The target was a BLUF domain-containing protein from Sphingomonas. Its site combined the edge and face of a beta sheet with a neighbouring, largely hydrophobic helix.

Target sequence: MYRVVFTSRASSNFSRAEIKALCEAAAVRNEVNGITGLFLSDGSRFLQVIEGEEEDVDDLMRRIARNPRHHDIIIVSSHRIEHREFHNRTMSQPLYGVGDDPDDYVERIKEELKEVSDDHLKAMFIGFAFLARNARFRYE

Starting minibinder, 79 residues: EIIDLTKMSFREELRLIRKKKKTDPESAEFLAKVYLVRKSGLAGKAINFSLKSFIKAISGLFKKIKKLDKEGFFEDEKQ

Computed backbone of the complex, before any changes:
């Protein structure tokens, strides 16, 4: 089994509703393909973790690389794992910056990751949450 | 374009961070955090990271990169 963590830049500033729709569509495909993970966005950048069988993860990464909704893809980590960290999560509801309380975003990320045993994975996602505190979601 | 950090040496990764600092400071900051987590042993304290601690550690890394650049660390010895 394989895990990939990557970041990318959105091709435009997405609204929260647009990010939610993208995640919901991806979750349907991921359930069929045995893919689990977590998706974060601040409206201008994406951070994702994907877990699954190597062939399925590799195929998904190829589709991700062709998606015109983002660019500047950076693979942060890629390795074999014995066990999933994101059981029953085909794509978590997107965690995005700034609700009513700027610090609430960081605490929500910490709560989402409390059962995760990989400290490097935790640190990457918590670090992203600190960057996303000044998120620039497009508003209607 | 895809950049794969898992296929880079320490030297190559620090060079990338230095280059990005000039053209895309937000990406450079994120890459510096990733570097610190992977290479400097901060992972064990990651859960309790504060914003101030991240800023201080990142600033220290960029000072180190600047020092290493002056010392010729990023020069290819022979091409």
């Amino acid at each position: 089994m394989y895990r990939v963590v990557f970041t990318s830049r959105a091709s435009s500033n997405f609204s929260r509703a647009e990010i939610k729709a993208l995640c919901e569509a991806a979750a349907v495909r991921n359930e069929v393909n045995g893919i689990t993970g977590l998706f974060l966005s601040d409206g201008s950048r994406f951070l994702q973790v994907i877990e699954g069988e190597e062939e399925d993860v590799d195929d998904l990464m190829r589709r991700i690389a062709r998606n015109p909704r983002h660019h500047d893809i950076i693979i942060v980590s890629s390795h074999r794992i014995e066990h999933r960290e994101f059981h029953n999560r085909t794509m978590s509801q997107p965690l995005y910056g700034v609700g009513d309380d700027p610090d609430d975003y960081v605490e929500r990320i910490k709560e989402e990751l409390k059962e995760v045993s990989d400290d490097h994975l935790k640190a990457m996602f918590i670090g992203f949450a600190f960057l996303a505190r000044n998120a620039r979601f497009r508003y209607e | 374009e895809i950049i794969d950090l898992t296929k880079m040496s320490f030297r190559e990764e620090l060079r990338l961070i230095r280059k990005k600092k000039k053209t895309d400071p937000e990406s450079a900051e994120f890459l510096a955090k990733v570097y610190l987590v992977r290479k400097s042993g901060l992972a064990g304290k990651a859960i309790n990271f504060s914003l101030k601690s991240f800023i201080k550690a990142i600033s220290g890394l960029f000072k180190k990169i600047k020092k290493l650049d002056k010392e010729g660390f990023f020069e290819d010895e022979k091409q």

All structures and binding outcomes described here were predicted by computation, and none was measured.

At the start, binder E1, I3 and L5 formed backbone hydrogen bonds with the target strand at I73 and I75. In the binder's second helix, F30 and V34 lay against target T7, V76 and L131, while L51 and F54 in its fourth helix covered target F130. Each mutant was built on, and compared with, the best design so far, called the reference.

The E26D/V37T mutant was predicted to keep the affinity of the reference, which stayed in place. The shorter D26 lost the salt bridge to target R45, while T37 still packed against target A123 and added a backbone hydrogen bond to H120. Loss and gain may have cancelled.

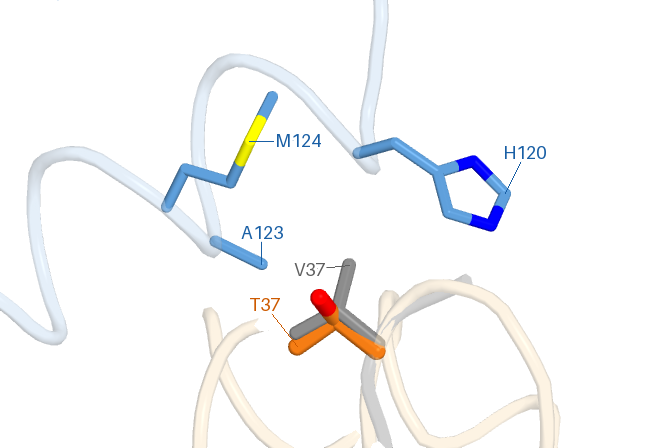
V37T beside target H120, A123 and M124, with the old side chain gray, the new one orange and target residues blue. These views use one predicted model apiece and draw its polar contacts as dashes; the text counts only contacts that most of the models share.

Binding after D4I/E29G/L51F was tentatively predicted to be far weaker, and the mutant was dropped. Binder D4 had rested on target I75 and L51 on target F130, while E29 had no stable partner. The mutant could not be placed reliably, so no new contacts explained the loss.

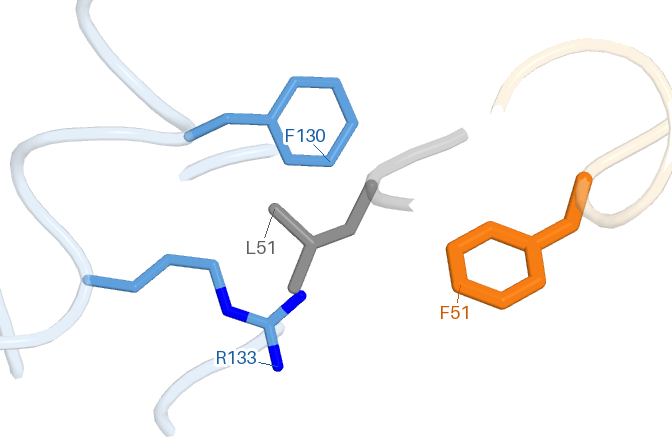
L51F, laid onto the earlier design's pose, near target F130 and R133.

The model suggested that L5I/R38N/A46V left affinity higher than before, and this mutant became the reference. Binder R38 had only grazed the target, whereas N38 hydrogen-bonded to the backbone of target V76. I5 preserved its strand pairing and V46 its contact with target A123, although E1 lost its backbone bond. The new hydrogen bond plausibly helped, but no mutation was tested alone.

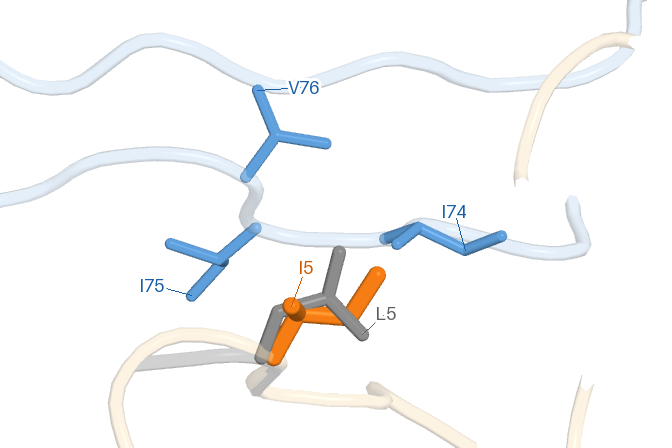
L5I beside target I74, I75 and V76.

With K33L/I47L/I55F, the binder was predicted to hold the target more firmly, and all three mutations were kept. L33 traded the lysine's hydrogen bond to the backbone of target M124 for packing against that residue. F55 reached target L131, where isoleucine had merely brushed N134. Binder L47 retained most of its predecessor's contacts. Fuller nonpolar cover of the target helix was a likely cause.

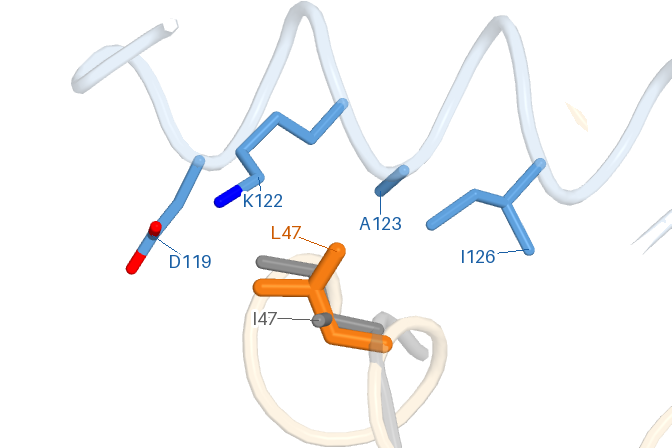
I47L among target D119, K122, A123 and I126.

E29Y/F55M left computed binding essentially unchanged and was not adopted. M55 gave up the packing on target L131 just as Y29, in the second helix, took it on, so one ring may have substituted for the other.

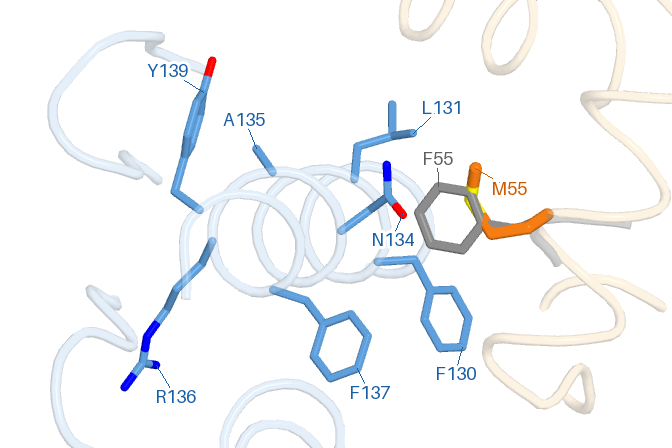
F55M near target F130, L131 and N134.

The S27L/F49L/L51Y mutant was expected to bind about as well as the reference, which was retained. L27 exchanged hydrogen bonds to target R9 and R45 for packing on R45 and I74. Y51 stayed on target F130 and hydrogen-bonded to N134, while loop residue 49 remained peripheral. The new contacts seemed worth about as much as the old.

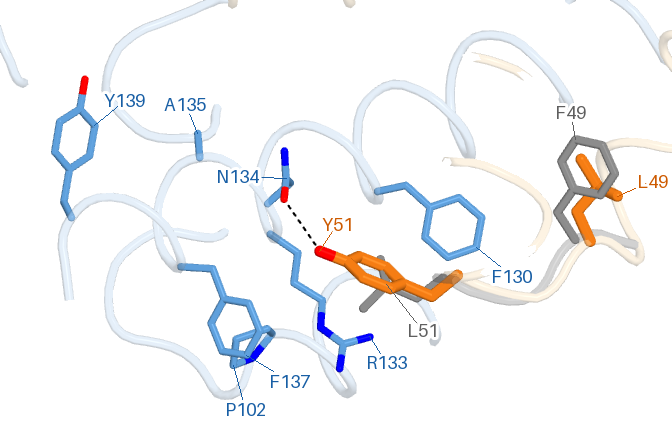
L51Y and F49L near target P102, F130, R133 and N134.

The L51K/F54V mutant was predicted to gain affinity and became the reference. Both fourth-helix positions kept hold of target F130, although position 51 released target A135 and F137, and position 54 released G127 and L131. At the strand, binder I3 gained packing on target I74 and I5 shifted to V76. These contacts did not readily explain the gain.

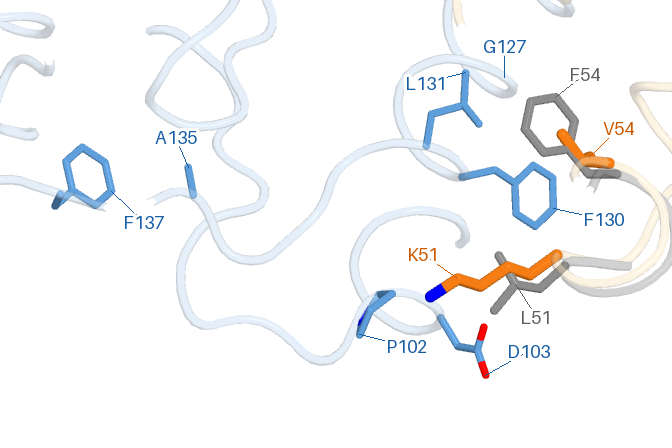
L51K and F54V near target G127, F130, L131, A135 and F137.

Binding after S27A/F49M/S50T/I58V was tentatively predicted to improve, and the set was carried forward. None of the new side chains did more than skim the target, and V58 drew back from target L131. The benefit may have been indirect, since binder V46 now packed on target I126 and F130, and binder L47 made a backbone hydrogen bond to target K110.

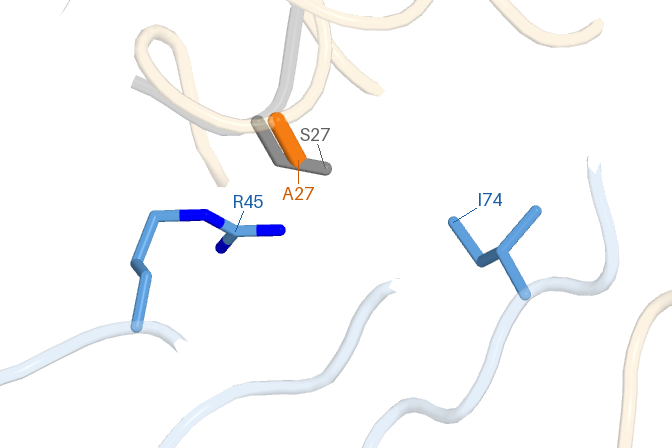
S27A near target R45 and I74.

The model suggested that E1M/A27V/K52E left affinity where it was, so the reference stood. Binder positions 1 and 27 stayed at the fringe of the target sheet, and position 52 had no lasting contact with either charge, which probably accounted for the tolerance.

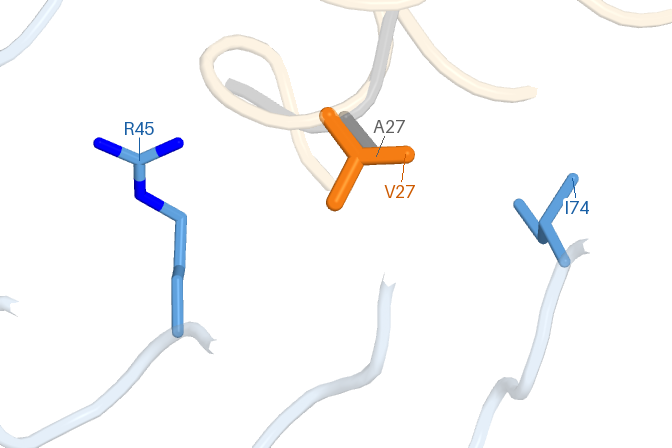
A27V near target R45 and I74.

With E29D/L33N/F55I, the modelled binder held the target less firmly, and the mutant was set aside. D29 kept the salt bridge to target R133 but no longer packed on L131. The polar N33 lost target G127, I55 scarcely reached L131, and binder F30 slipped off target M124 and L131. Together the mutations appeared to thin the hydrophobic cover of the helix.

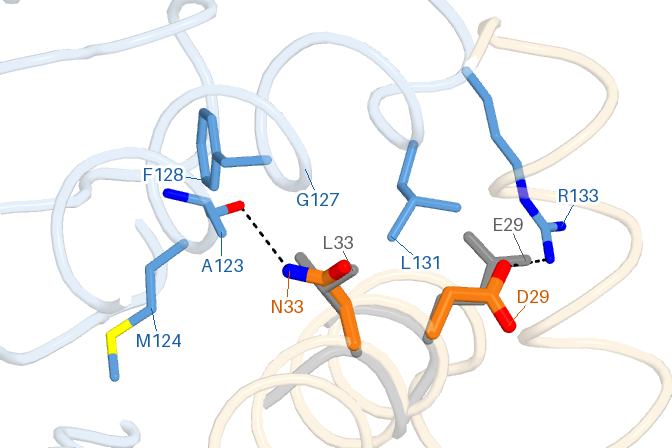
L33N and E29D near target M124, G127, L131 and R133.

K56E/F73Y left predicted binding about the same and was not retained. Neither binder position, one in the fourth helix and one in a loop, engaged the target steadily before or after mutation.

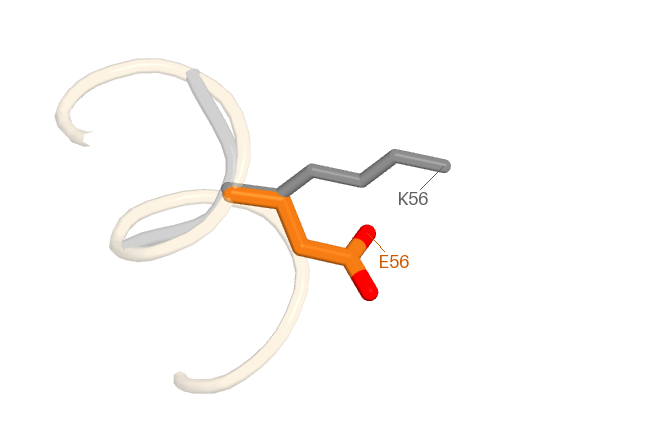
K56E, with no target residue close enough to be drawn.

The I2V/F30I/V34T mutant was expected to bind less avidly than the reference and was discarded. Binder F30 had bridged sheet and helix, touching target T7, L47, V76, M124, F128 and L131, whereas I30 reached only T7 and F128. V2 lost target A65, and T34 kept the valine's partners but brought a hydroxyl among nonpolar groups. Loss of the broad aromatic ring was a plausible cause, though not an isolated one.

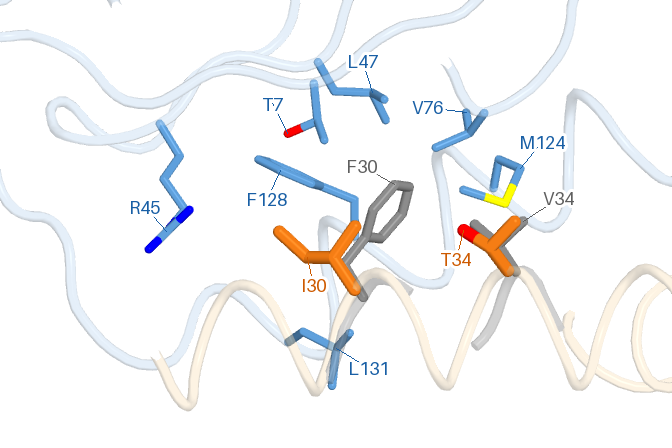
F30I and V34T among target T7, V76, M124, F128 and L131.

The E29Q/T50I/F55Y mutant was predicted to lose a great deal of affinity and was not kept. The neutral Q29 forfeited the salt bridge to target R133 and most contact with L131, and I50 lost a slight touch on target F130. Binder V46 also came away from target I126 and F130. A new hydrogen bond from Y55 to the backbone of target L131 apparently could not compensate.

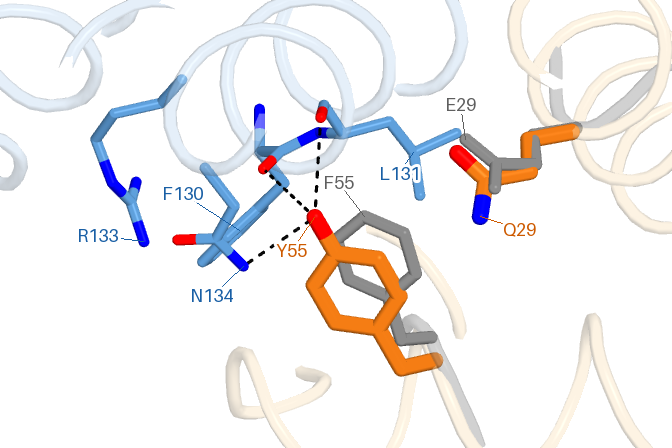
F55Y and E29Q near target F130, L131, R133 and N134.

Binding after S53E/E75K/Q79N was tentatively computed to be unchanged, and the reference remained. Binder position 53, in the fourth helix, and positions 75 and 79, in the terminal loop, had no persistent target partner before or after mutation, which probably explained the tolerance. Elsewhere, binder L47 gained packing on target K122, while binder V46 and K51 lost contacts with target F130 and A132, respectively.

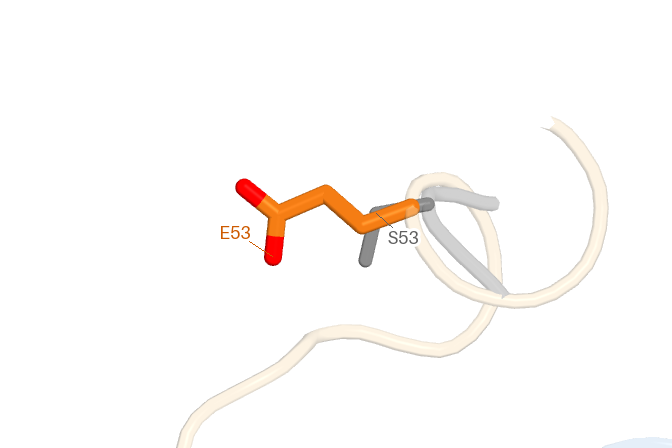
S53E, with no target residue near enough to be shown.

The model suggested that E26R/E29H/V46N/T50E left affinity far lower than before, so the reference stayed in place. Replacing the two glutamates removed salt bridges to target R136 and R133. N46 abandoned the nonpolar patch of target A123, I126 and F130, binder E50 found no partner, and the binder shifted on the target. Lost charge pairing and lost packing may both have contributed.

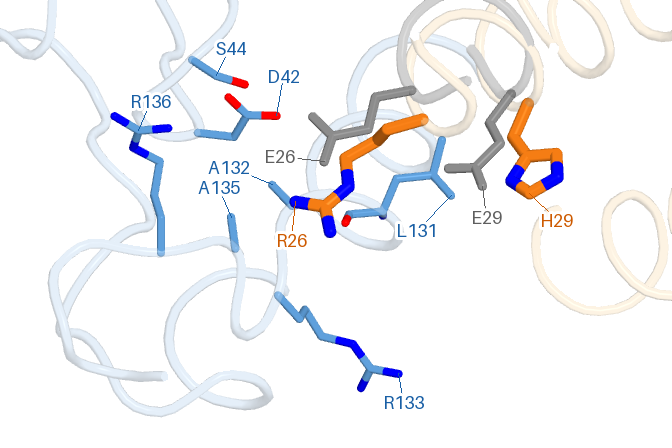
E26R and E29H near target D42, L131, R133, A135 and R136.

With E26Q/V54R/V58Y, the binder was predicted to hold the target far less firmly, and the mutant was rejected. Q26 lost the salt bridge to target R136. R54 still touched target F130 but carried a positive charge close to target K110, a probable source of repulsion. Y58 gained packing on target L131 as binder L33 lost it, and the salt bridge of binder E29 disappeared.

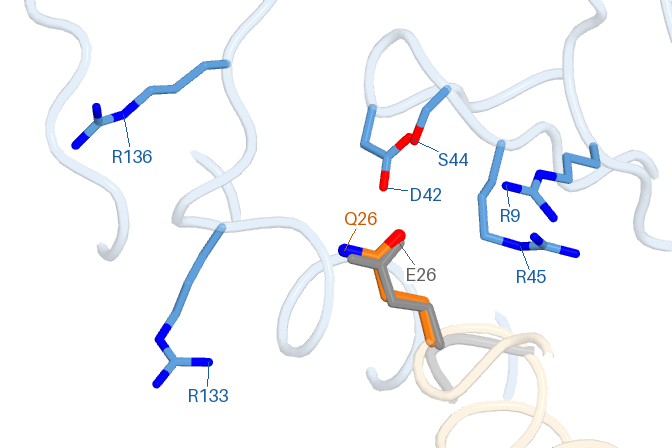
E26Q near target D42, S44, R45, R133 and R136.

I5L/M49F/S53D/V54K greatly weakened predicted binding and was not carried forward. L5 maintained the strand pairing, and binder positions 49 and 53 had little contact to lose. K54, however, left target F130 and L131, on which the valine had packed. As with arginine, a long cationic side chain seemed ill suited to this position, although neither was tested alone.

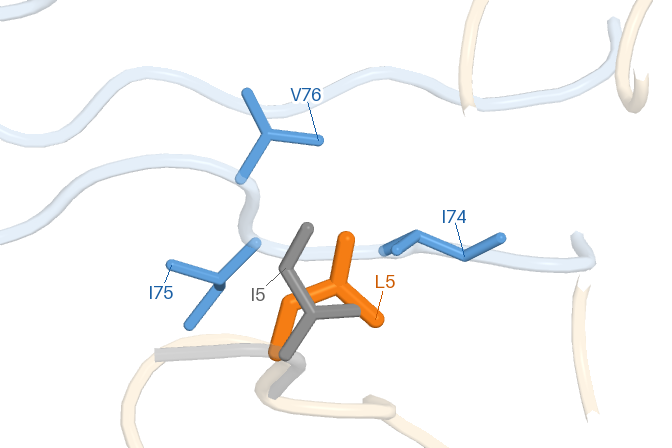
I5L beside target I74, I75 and V76.

The F30M/V34M/V37Q/M49V mutant was expected to bind far less avidly than the reference and was dropped. Like isoleucine earlier, M30 retained only target T7 and F128. Q37 exchanged its contacts with target H120 for a hydrogen bond to the backbone of A123, while M34 kept the same partners and V49 stayed marginal. The repeated loss suggested that an aliphatic chain could not fill the space of the phenyl ring.

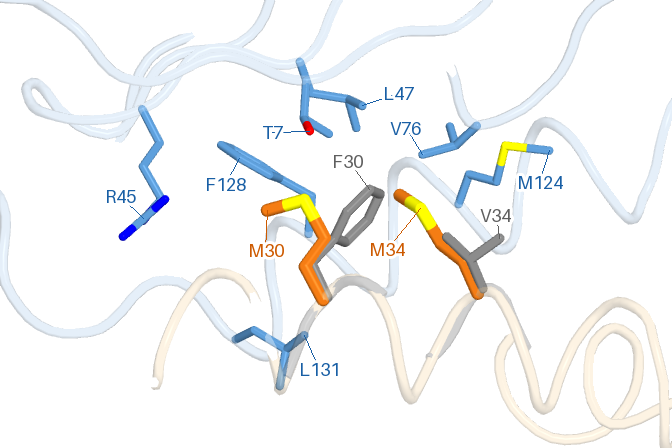
F30M and V34M among target T7, V76, M124, F128 and L131.

The best design was the reference established by S27A/F49M/S50T/I58V, which also carried L5I/R38N/A46V, K33L/I47L/I55F and L51K/F54V. It was predicted to bind far better than the starting design, through a confidently modelled interface.

Final sequence: EIIDITKMSFREELRLIRKKKKTDPEAAEFLALVYLVNKSGLAGKVLNMTKKSVFKAVSGLFKKIKKLDKEGFFEDEKQ

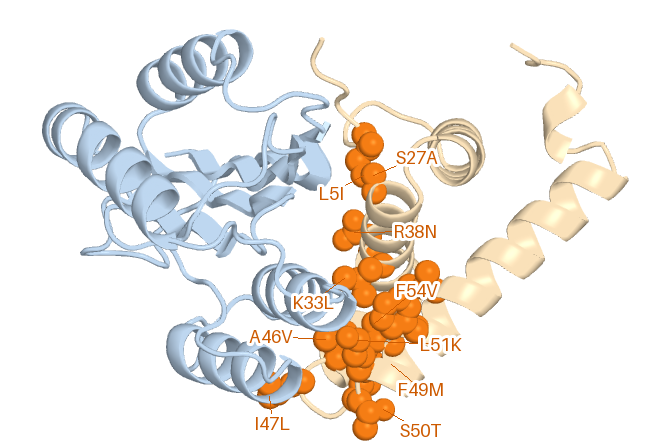
The final complex, with the target pale blue, the binder pale orange and side chains that differ from the start as orange spheres.

The predictions favoured a binder that paired its backbone, at positions 3 and 5, with target I73 and I75, and spanned sheet and helix with an aromatic ring at position 30. Around these anchors they favoured nonpolar side chains at binder positions 33, 34, 37, 46, 54 and 55, covering the target helix from A123 to L131, and glutamates at 26 and 29 facing target R136 and R133. Binder positions 52, 56, 73, 75 and 79 lay off the interface and tolerated change. Because mutations always came in groups, the liabilities were inferred: replacing F30, placing polar residues at 33 or 46, putting positive charge at 54, and removing the salt bridges at the rim once they had formed.